User: A phenylalanine on one helix of this target, a chromosome segregation ATPase from Vibrio, lies among tyrosines and isoleucines, with a glutamate a turn away. What does a nanobody need to fit that surface?

Target: MCGRILLVLTLFIYSLEVYPSQVGNVKSIGEQIELIISSHTLVEDKSQALLGVDLNSNKIRDDVDEVLSQLAMSEVDKEFITRYIKYSFGILAYDFSKNMAESRTFANSIYEELAKVRHCYKQTGVDGKDLYDSINAINILIFNTYERIVAYFNYESYIDVLNTNDKIVYDC

Starting nanobody: QLQLVESGGGLVQAGGSMRLSCAASGTSSLNNVGWHRQAPGKQRELVAKIILKYALYDDSVKGRFTISRDNTKNTVYLQMNSLKVEDTAVYYCAAKIALFSLEYYWGQGTQVTVSS

Co-folded model of the target and the binder:
Amino acid sequence: MCGRILLVLTLFIYSLEVYPSQVGNVKSIGEQIELIISSHTLVEDKSQALLGVDLNSNKIRDDVDEVLSQLAMSEVDKEFITRYIKYSFGILAYDFSKNMAESRTFANSIYEELAKVRHCYKQTGVDGKDLYDSINAINILIFNTYERIVAYFNYESYIDVLNTNDKIVYDC
Amino acid sequence: QLQLVESGGGLVQAGGSMRLSCAASGTSSLNNVGWHRQAPGKQRELVAKIILKYALYDDSVKGRFTISRDNTKNTVYLQMNSLKVEDTAVYYCAAKIALFSLEYYWGQGTQVTVSS
């Protein structure tokens, strides 16, 4: 079932045929992010404000925008990675430590959107391990202070993975 | 895939101590791993978690429970001191393969019973 879905989208399969990572010319998104962080050339936003600095108001913290500008990725990768990052900042936009009913609604809504992005991105033919590693690297980049990690934990504590996954409708 | 096996549960008197173990296989490191518990008729709740080097605790267990990790044995421990009757539950080990993945892997659970 899963492997044949990509063949139904034959026009987009041609763009998948030029994956540099399969020929060893381009590192995965996750690998590129890890290299940028480990080079210590990025000035990470470590401010006390959860959202940090977003001067161009695109809902992406400026240090994360800087990383995005350095990534070598296809237009398809860019679309999905950017969407994933924007939804992930929703986790830092709400105070999940208060108002349990509202917090649960927002948390599961964010989780649903992130799950849709992951599912649809995988359907474009990106390697599953690379996808997994890339999402992990993105989260390390975004949740880079104790307070931001605690915010992610508070969000996560509201997620009902089994019940929510059963209700997701995937429209790729 | 990641498998988790809990051990160390049993019966203990209030005020006593008990140590739970969770052995993991199918991964080289545990950077997001913790303990949850579920009392009869209640929802499963977080007890303690390690995220990278940070240990986080539920308020009800702070000062009494300590979570620790032995990376050479790929094992996570929960030391439970000053046990109370309300600590009675099935204790579950839960982990993620990657630090921020959304998928949890769960152990089968181990019963802890605290008698008065």

Advisor: The structures here are computed rather than measured, as is every verdict on whether a swap helps, hurts or preserves binding. Numbering is sequential along each chain, with no antibody scheme.

That phenylalanine is the target's Phe153. At the start it meets the binder's framework residue Leu46, along with Lys49 and Leu56 of CDR2, the second binding loop. CDR2 also covers target Tyr146 and Ile149, while CDR3 reaches target residues including Tyr132, Tyr152 and the glutamate, Glu156. Each candidate is compared with the working design, meaning the best so far.

User: Up, down or flat: how does Ile51Lys affect binding?

Advisor: Down, by prediction. Ile51, in the binder's CDR2, rests against target Ile149, and with lysine there the complex cannot be modelled reliably. The likely trouble is a charged group placed on a greasy patch. The starting sequence remains the working design.

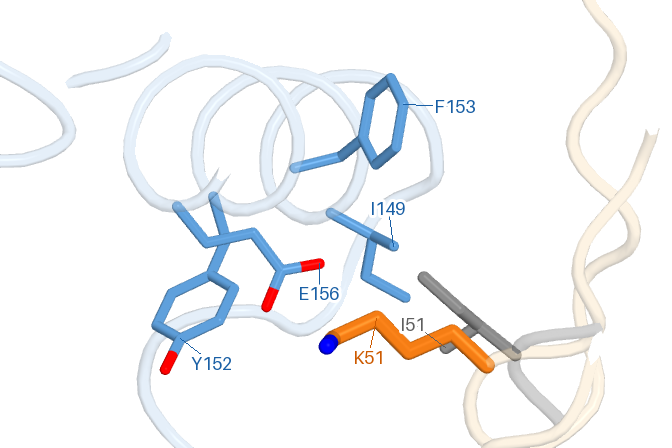
Ile51Lys, with the old side chain in gray, the new one in orange, and target Ile149, Tyr152, Phe153 and Glu156 in blue. In every panel, a dashed line is a polar contact in that particular model; a bond that most other predictions lack is treated as absent in the text.

User: How does Ile51Pro stack up against the working design?

Advisor: Roughly level in predicted binding. The binder shifts, and proline meets target Phe153 instead of Ile149. Binder Asn32 picks up Phe153 and binder Leu52 picks up Ile149, while the binder's Leu46, Tyr54 and Leu56 lose touch with target Phe153, Ile149 and Tyr146, respectively. The gains and losses appear to cancel, and Ile51 stays.

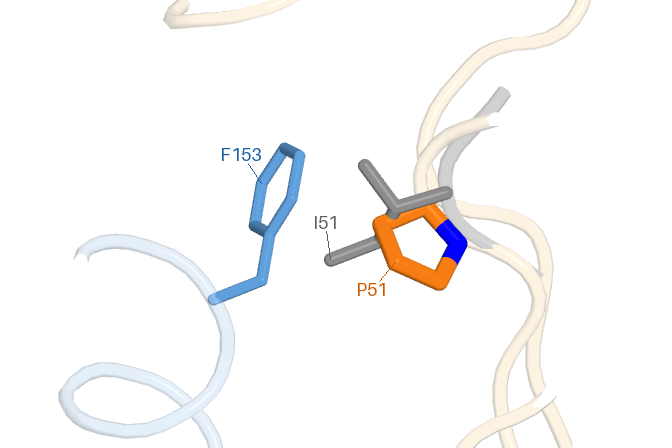
Ile51Pro beside target Phe153, with the old binder laid onto the new pose.

User: Does Leu102Met make this a weaker binder?

Advisor: No, predicted binding is about unchanged. Leu102 in CDR3 leans on target Tyr111, whereas methionine finds no lasting partner. That suggests the contact is worth little at this stage. The swap is not carried forward.

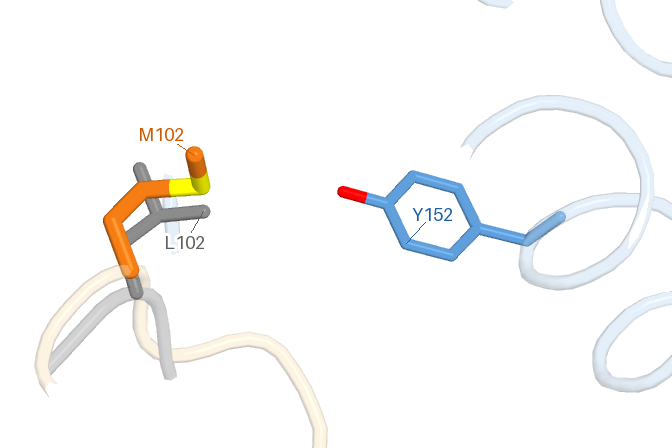
Leu102Met with target Tyr152, the old binder superimposed on the new pose.

User: Is Tyr104His favourable or unfavourable for binding?

Advisor: Favourable, according to the prediction. Tyr104 in CDR3 makes a hydrogen bond to target Glu156, and histidine gives that up without forming any consistent contact of its own. The contacts do not explain the gain, though they show that a modelled hydrogen bond can be dispensable. His104 joins the working design.

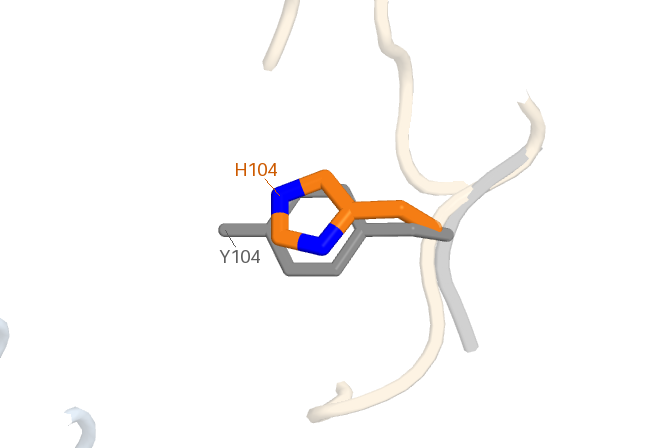
Tyr104His, with the old binder laid onto the new pose and no target residue near enough to draw.

User: Does the Leu56Val candidate bind less well than the working design?

Advisor: Yes, it is expected to bind less well. Leu56 in CDR2 spans the rings of target Tyr146 and Phe153, and the valine version has no dependable placement on the target. Valine is also hydrophobic, but it is shorter and branches nearer the backbone, so it probably cannot reach both rings. Leucine stays.

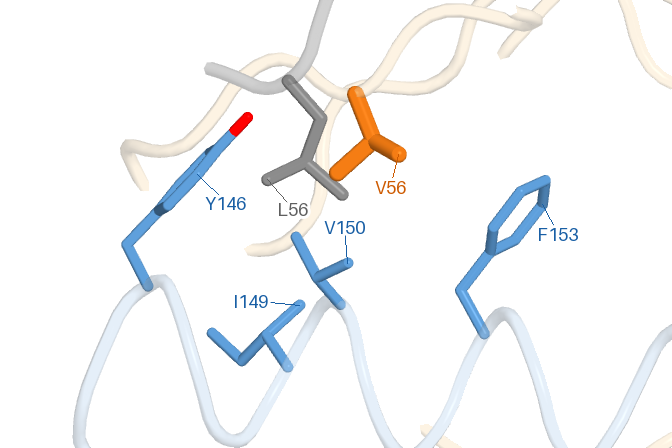
Leu56Val among target Tyr146, Ile149, Val150 and Phe153.

User: Does Asn32Ile send binding up, send it down or leave it flat?

Advisor: Computed binding goes down. Asn32 in CDR1 only grazes target Phe153, and with isoleucine the binder's position becomes uncertain. A greasier neighbour might seem to suit that ring, and so faint a contact does not explain the loss. Perhaps the loop needs a polar side chain here, or one unbranched near the backbone. Asn32 is retained.

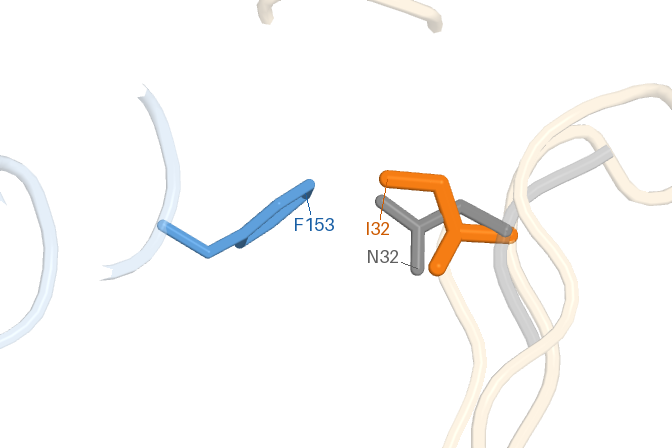
Asn32Ile near target Phe153, with the candidate laid onto the earlier design's pose.

User: Where does Phe100Ile stand against the working design?

Advisor: Ahead of it in predicted binding. Phe100 in CDR3 lies against target Asn139, Ile140, Phe143 and Tyr152, and its backbone hydrogen-bonds to that tyrosine. Isoleucine instead touches target Tyr84, and the binder repositions.

In the new arrangement, target Glu156 gains a hydrogen bond from binder Asn32 and a salt bridge from binder Lys49. Binder Ile51 reaches target Tyr152, while binder Leu99 leaves target Ile140. The benefit may come from this wider reseating more than from isoleucine's own contact. The working design now carries Ile100 and His104.

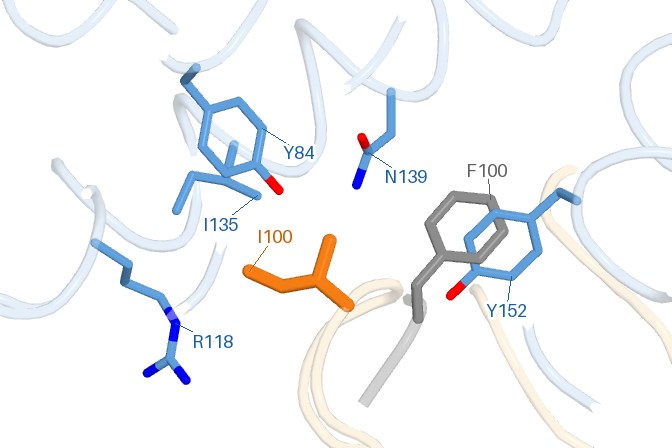
Phe100Ile with target Tyr84, Arg118, Ile135, Asn139 and Tyr152, the old binder laid onto the new pose.

User: Does Ala55Ile weaken the binder?

Advisor: Yes, it is predicted to be far weaker. Ala55 in CDR2 just brushes target Tyr146, and no trustworthy complex emerges with isoleucine. That light contact says little about the cause. The position lies between binder Tyr54 and Leu56, both of which touch the target, so a bulky branched residue may distort the loop that presents them. Alanine stays.

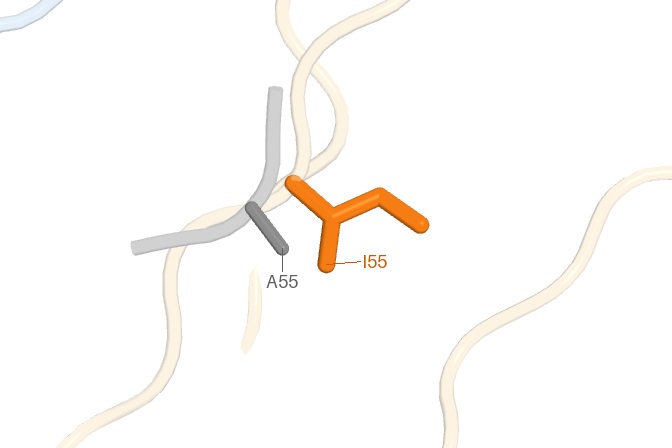
Ala55Ile, with no target residue close enough to be drawn.

User: Would you call Tyr54Asp favourable or unfavourable?

Advisor: Strongly unfavourable for modelled binding. Tyr54 in CDR2 lies along target Asn144, Thr145, Tyr146 and Ile149, and hydrogen-bonds to the backbone of Asn144. The aspartate candidate settles into no convincing arrangement. Aspartate is probably too short to make the same bond, and it replaces a broad ring with a charge that is costly to bury. Tyr54 is kept.

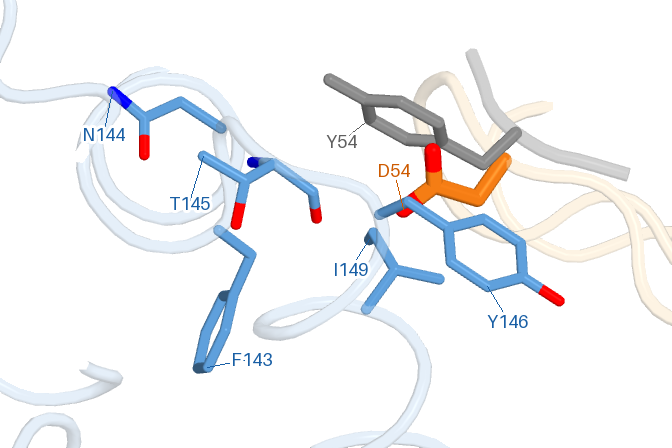
Tyr54Asp with target Phe143, Asn144, Thr145, Tyr146 and Ile149, the candidate laid onto the earlier design's pose.

User: Does Leu99Arg bind the target less well than the working design?

Advisor: Yes, much less well, by prediction. Leu99 in CDR3 now sits against target Asn139 and Tyr152, with a hydrogen bond from its backbone to Tyr152, taking over part of the role binder Phe100 has in the starting design. With arginine, the binding geometry is unresolved. A long, charged side chain presumably fits badly where a compact hydrophobic one meets the ring. Leu99 remains.

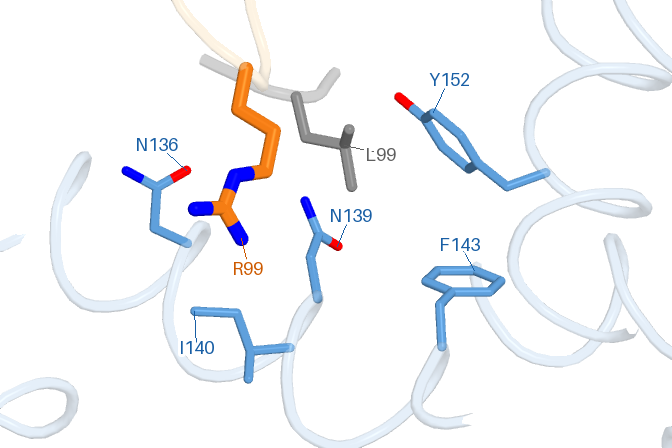
Leu99Arg among target Asn136, Asn139, Ile140, Phe143 and Tyr152.

User: Up, down or flat for Lys96Arg?

Advisor: Up, and the predicted gain is large. Lys96 in CDR3 forms a salt bridge with target Glu156, and arginine forms one too, so the pairing alone does not account for the difference. Arginine reaches slightly farther, and its flat guanidinium group can engage both carboxylate oxygens, which may give a better bridge. Arg96 joins Ile100 and His104 in the working design.

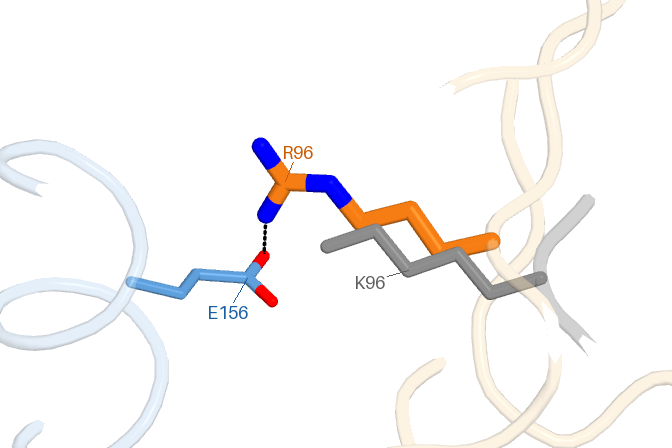
Lys96Arg beside target Glu156.

User: How does Ser101Ala compare with the working design?

Advisor: About even in computed binding. Neither serine nor alanine at this CDR3 position holds a persistent contact with the target, so the hydroxyl seems to contribute little. The working design keeps serine.

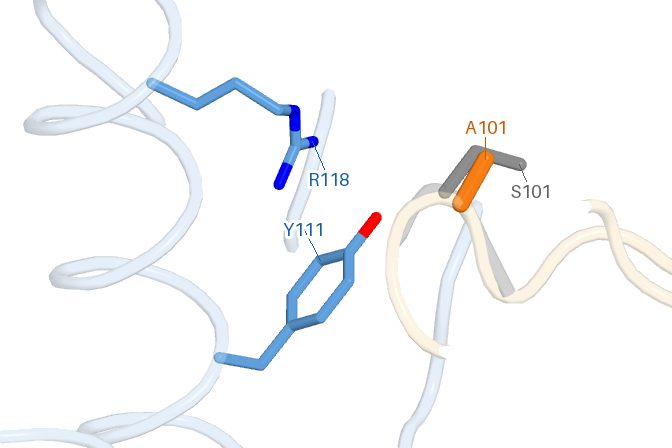
Ser101Ala with target Tyr111 and Arg118.

User: Is the nanobody a weaker binder with Ile51Tyr?

Advisor: Yes, far weaker in the prediction. Binder Ile51 now nestles among target Ile149, Tyr152 and Phe153, and the tyrosine candidate cannot be placed with any certainty. Its large ring probably overfills the space. Lysine's setback and proline's level result, though both come from the starting design, also fit a preference for something compact and nonpolar. Ile51 stays.

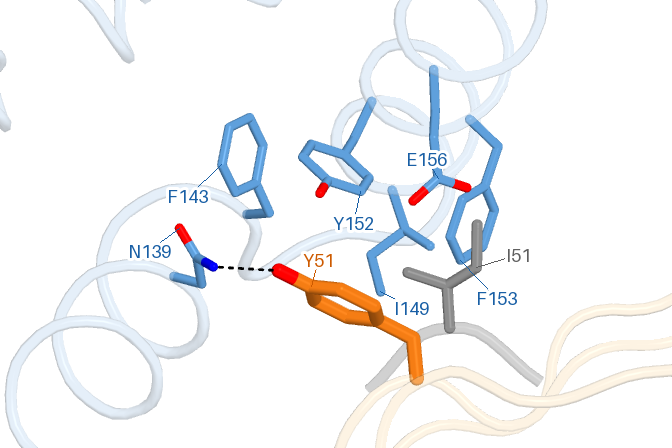
Ile51Tyr with target Asn139, Phe143, Ile149, Tyr152, Phe153 and Glu156.

User: Is Ser29Leu favourable or unfavourable?

Advisor: Neither; it looks neutral for predicted binding. Ser29 in CDR1 skims target Tyr132 and Asn136. With leucine, the backbone at this position hydrogen-bonds to Tyr132, and binder Asn31 gains a hydrogen bond to Asn136. Such bonds may merely replace ones made to water, leaving little net benefit. The swap is not adopted.

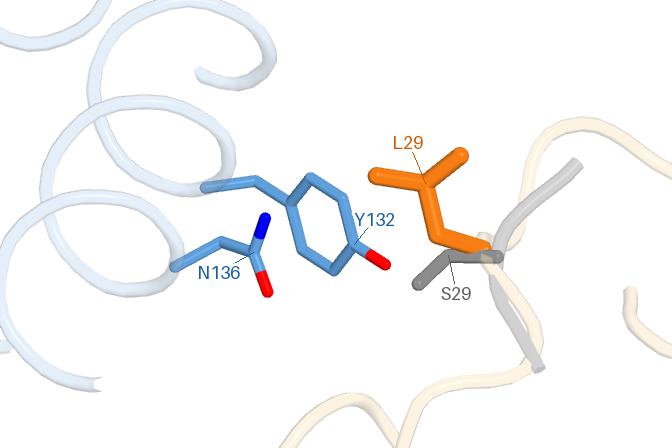
Ser29Leu beside target Tyr132 and Asn136.

User: Does the Leu56Ser candidate bind less well than the working design?

Advisor: Yes, it is expected to bind far less well. Binder Leu56 now covers target Tyr146, Ile149 and Phe153, and serine leaves no credible model of the complex. A small polar side chain would probably leave that hydrophobic surface unfilled. Taken with the valine result, this suggests that reach matters as well as greasiness. Leu56 is retained.

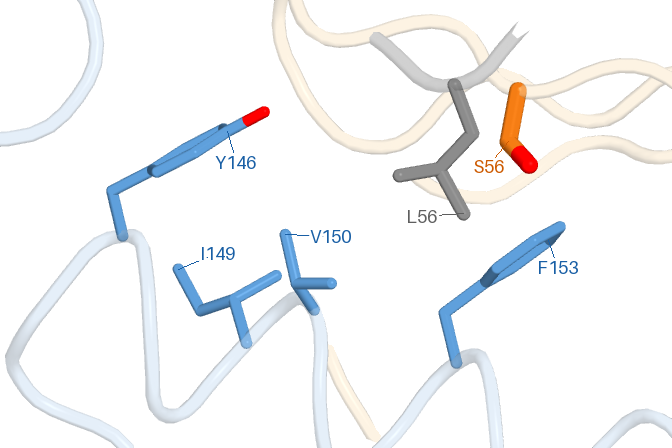
Leu56Ser among target Tyr146, Ile149, Val150 and Phe153.

User: Which design comes out best overall?

Advisor: The one carrying Tyr104His, Phe100Ile and Lys96Arg. Its predicted binding is far better than the starting nanobody's, and its interface is modelled with confidence, though whether it really binds is unknown.

Final design: QLQLVESGGGLVQAGGSMRLSCAASGTSSLNNVGWHRQAPGKQRELVAKIILKYALYDDSVKGRFTISRDNTKNTVYLQMNSLKVEDTAVYYCAARIALISLEHYWGQGTQVTVSS

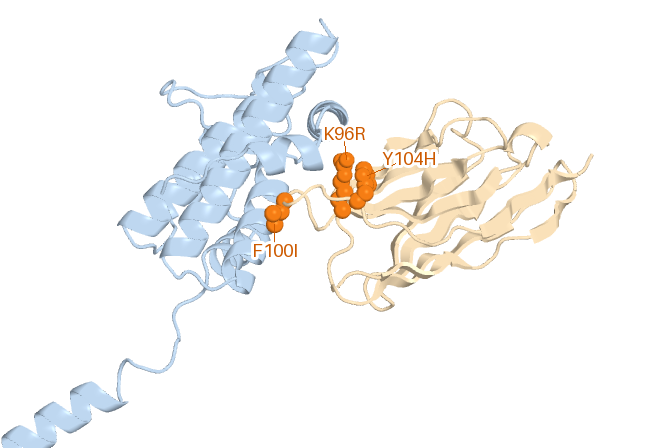
The whole final complex, with the target in pale blue, the binder in pale orange, and the side chains changed by Lys96Arg, Phe100Ile and Tyr104His as orange spheres.

User: So what does this target want from a binder?

Advisor: The predictions favour a closely fitted hydrophobic cover over target Tyr146, Ile149, Tyr152 and Phe153. On the binder, that means a compact nonpolar residue at 51, leucine's reach at 56, and leucine at 99 against Tyr152. Tyrosine at binder position 54 extends the cover and bonds to the backbone of target Asn144.

They also favour polar partners around target Glu156: arginine over lysine at binder position 96, supported by binder Lys49 and Asn32. At binder position 100, isoleucine is preferred to phenylalanine, and in the final model it rests on target Arg118 and Ile135. Histidine is preferred to tyrosine at 104, for reasons the contacts leave open.

The swaps tried at binder positions 29, 101 and 102 make little predicted difference. What the predictions advise against is charge at 51, 54 or 99, a large ring at 51, a shorter side chain at 56, and isoleucine at 32 or 55, even where the original residue scarcely meets the target.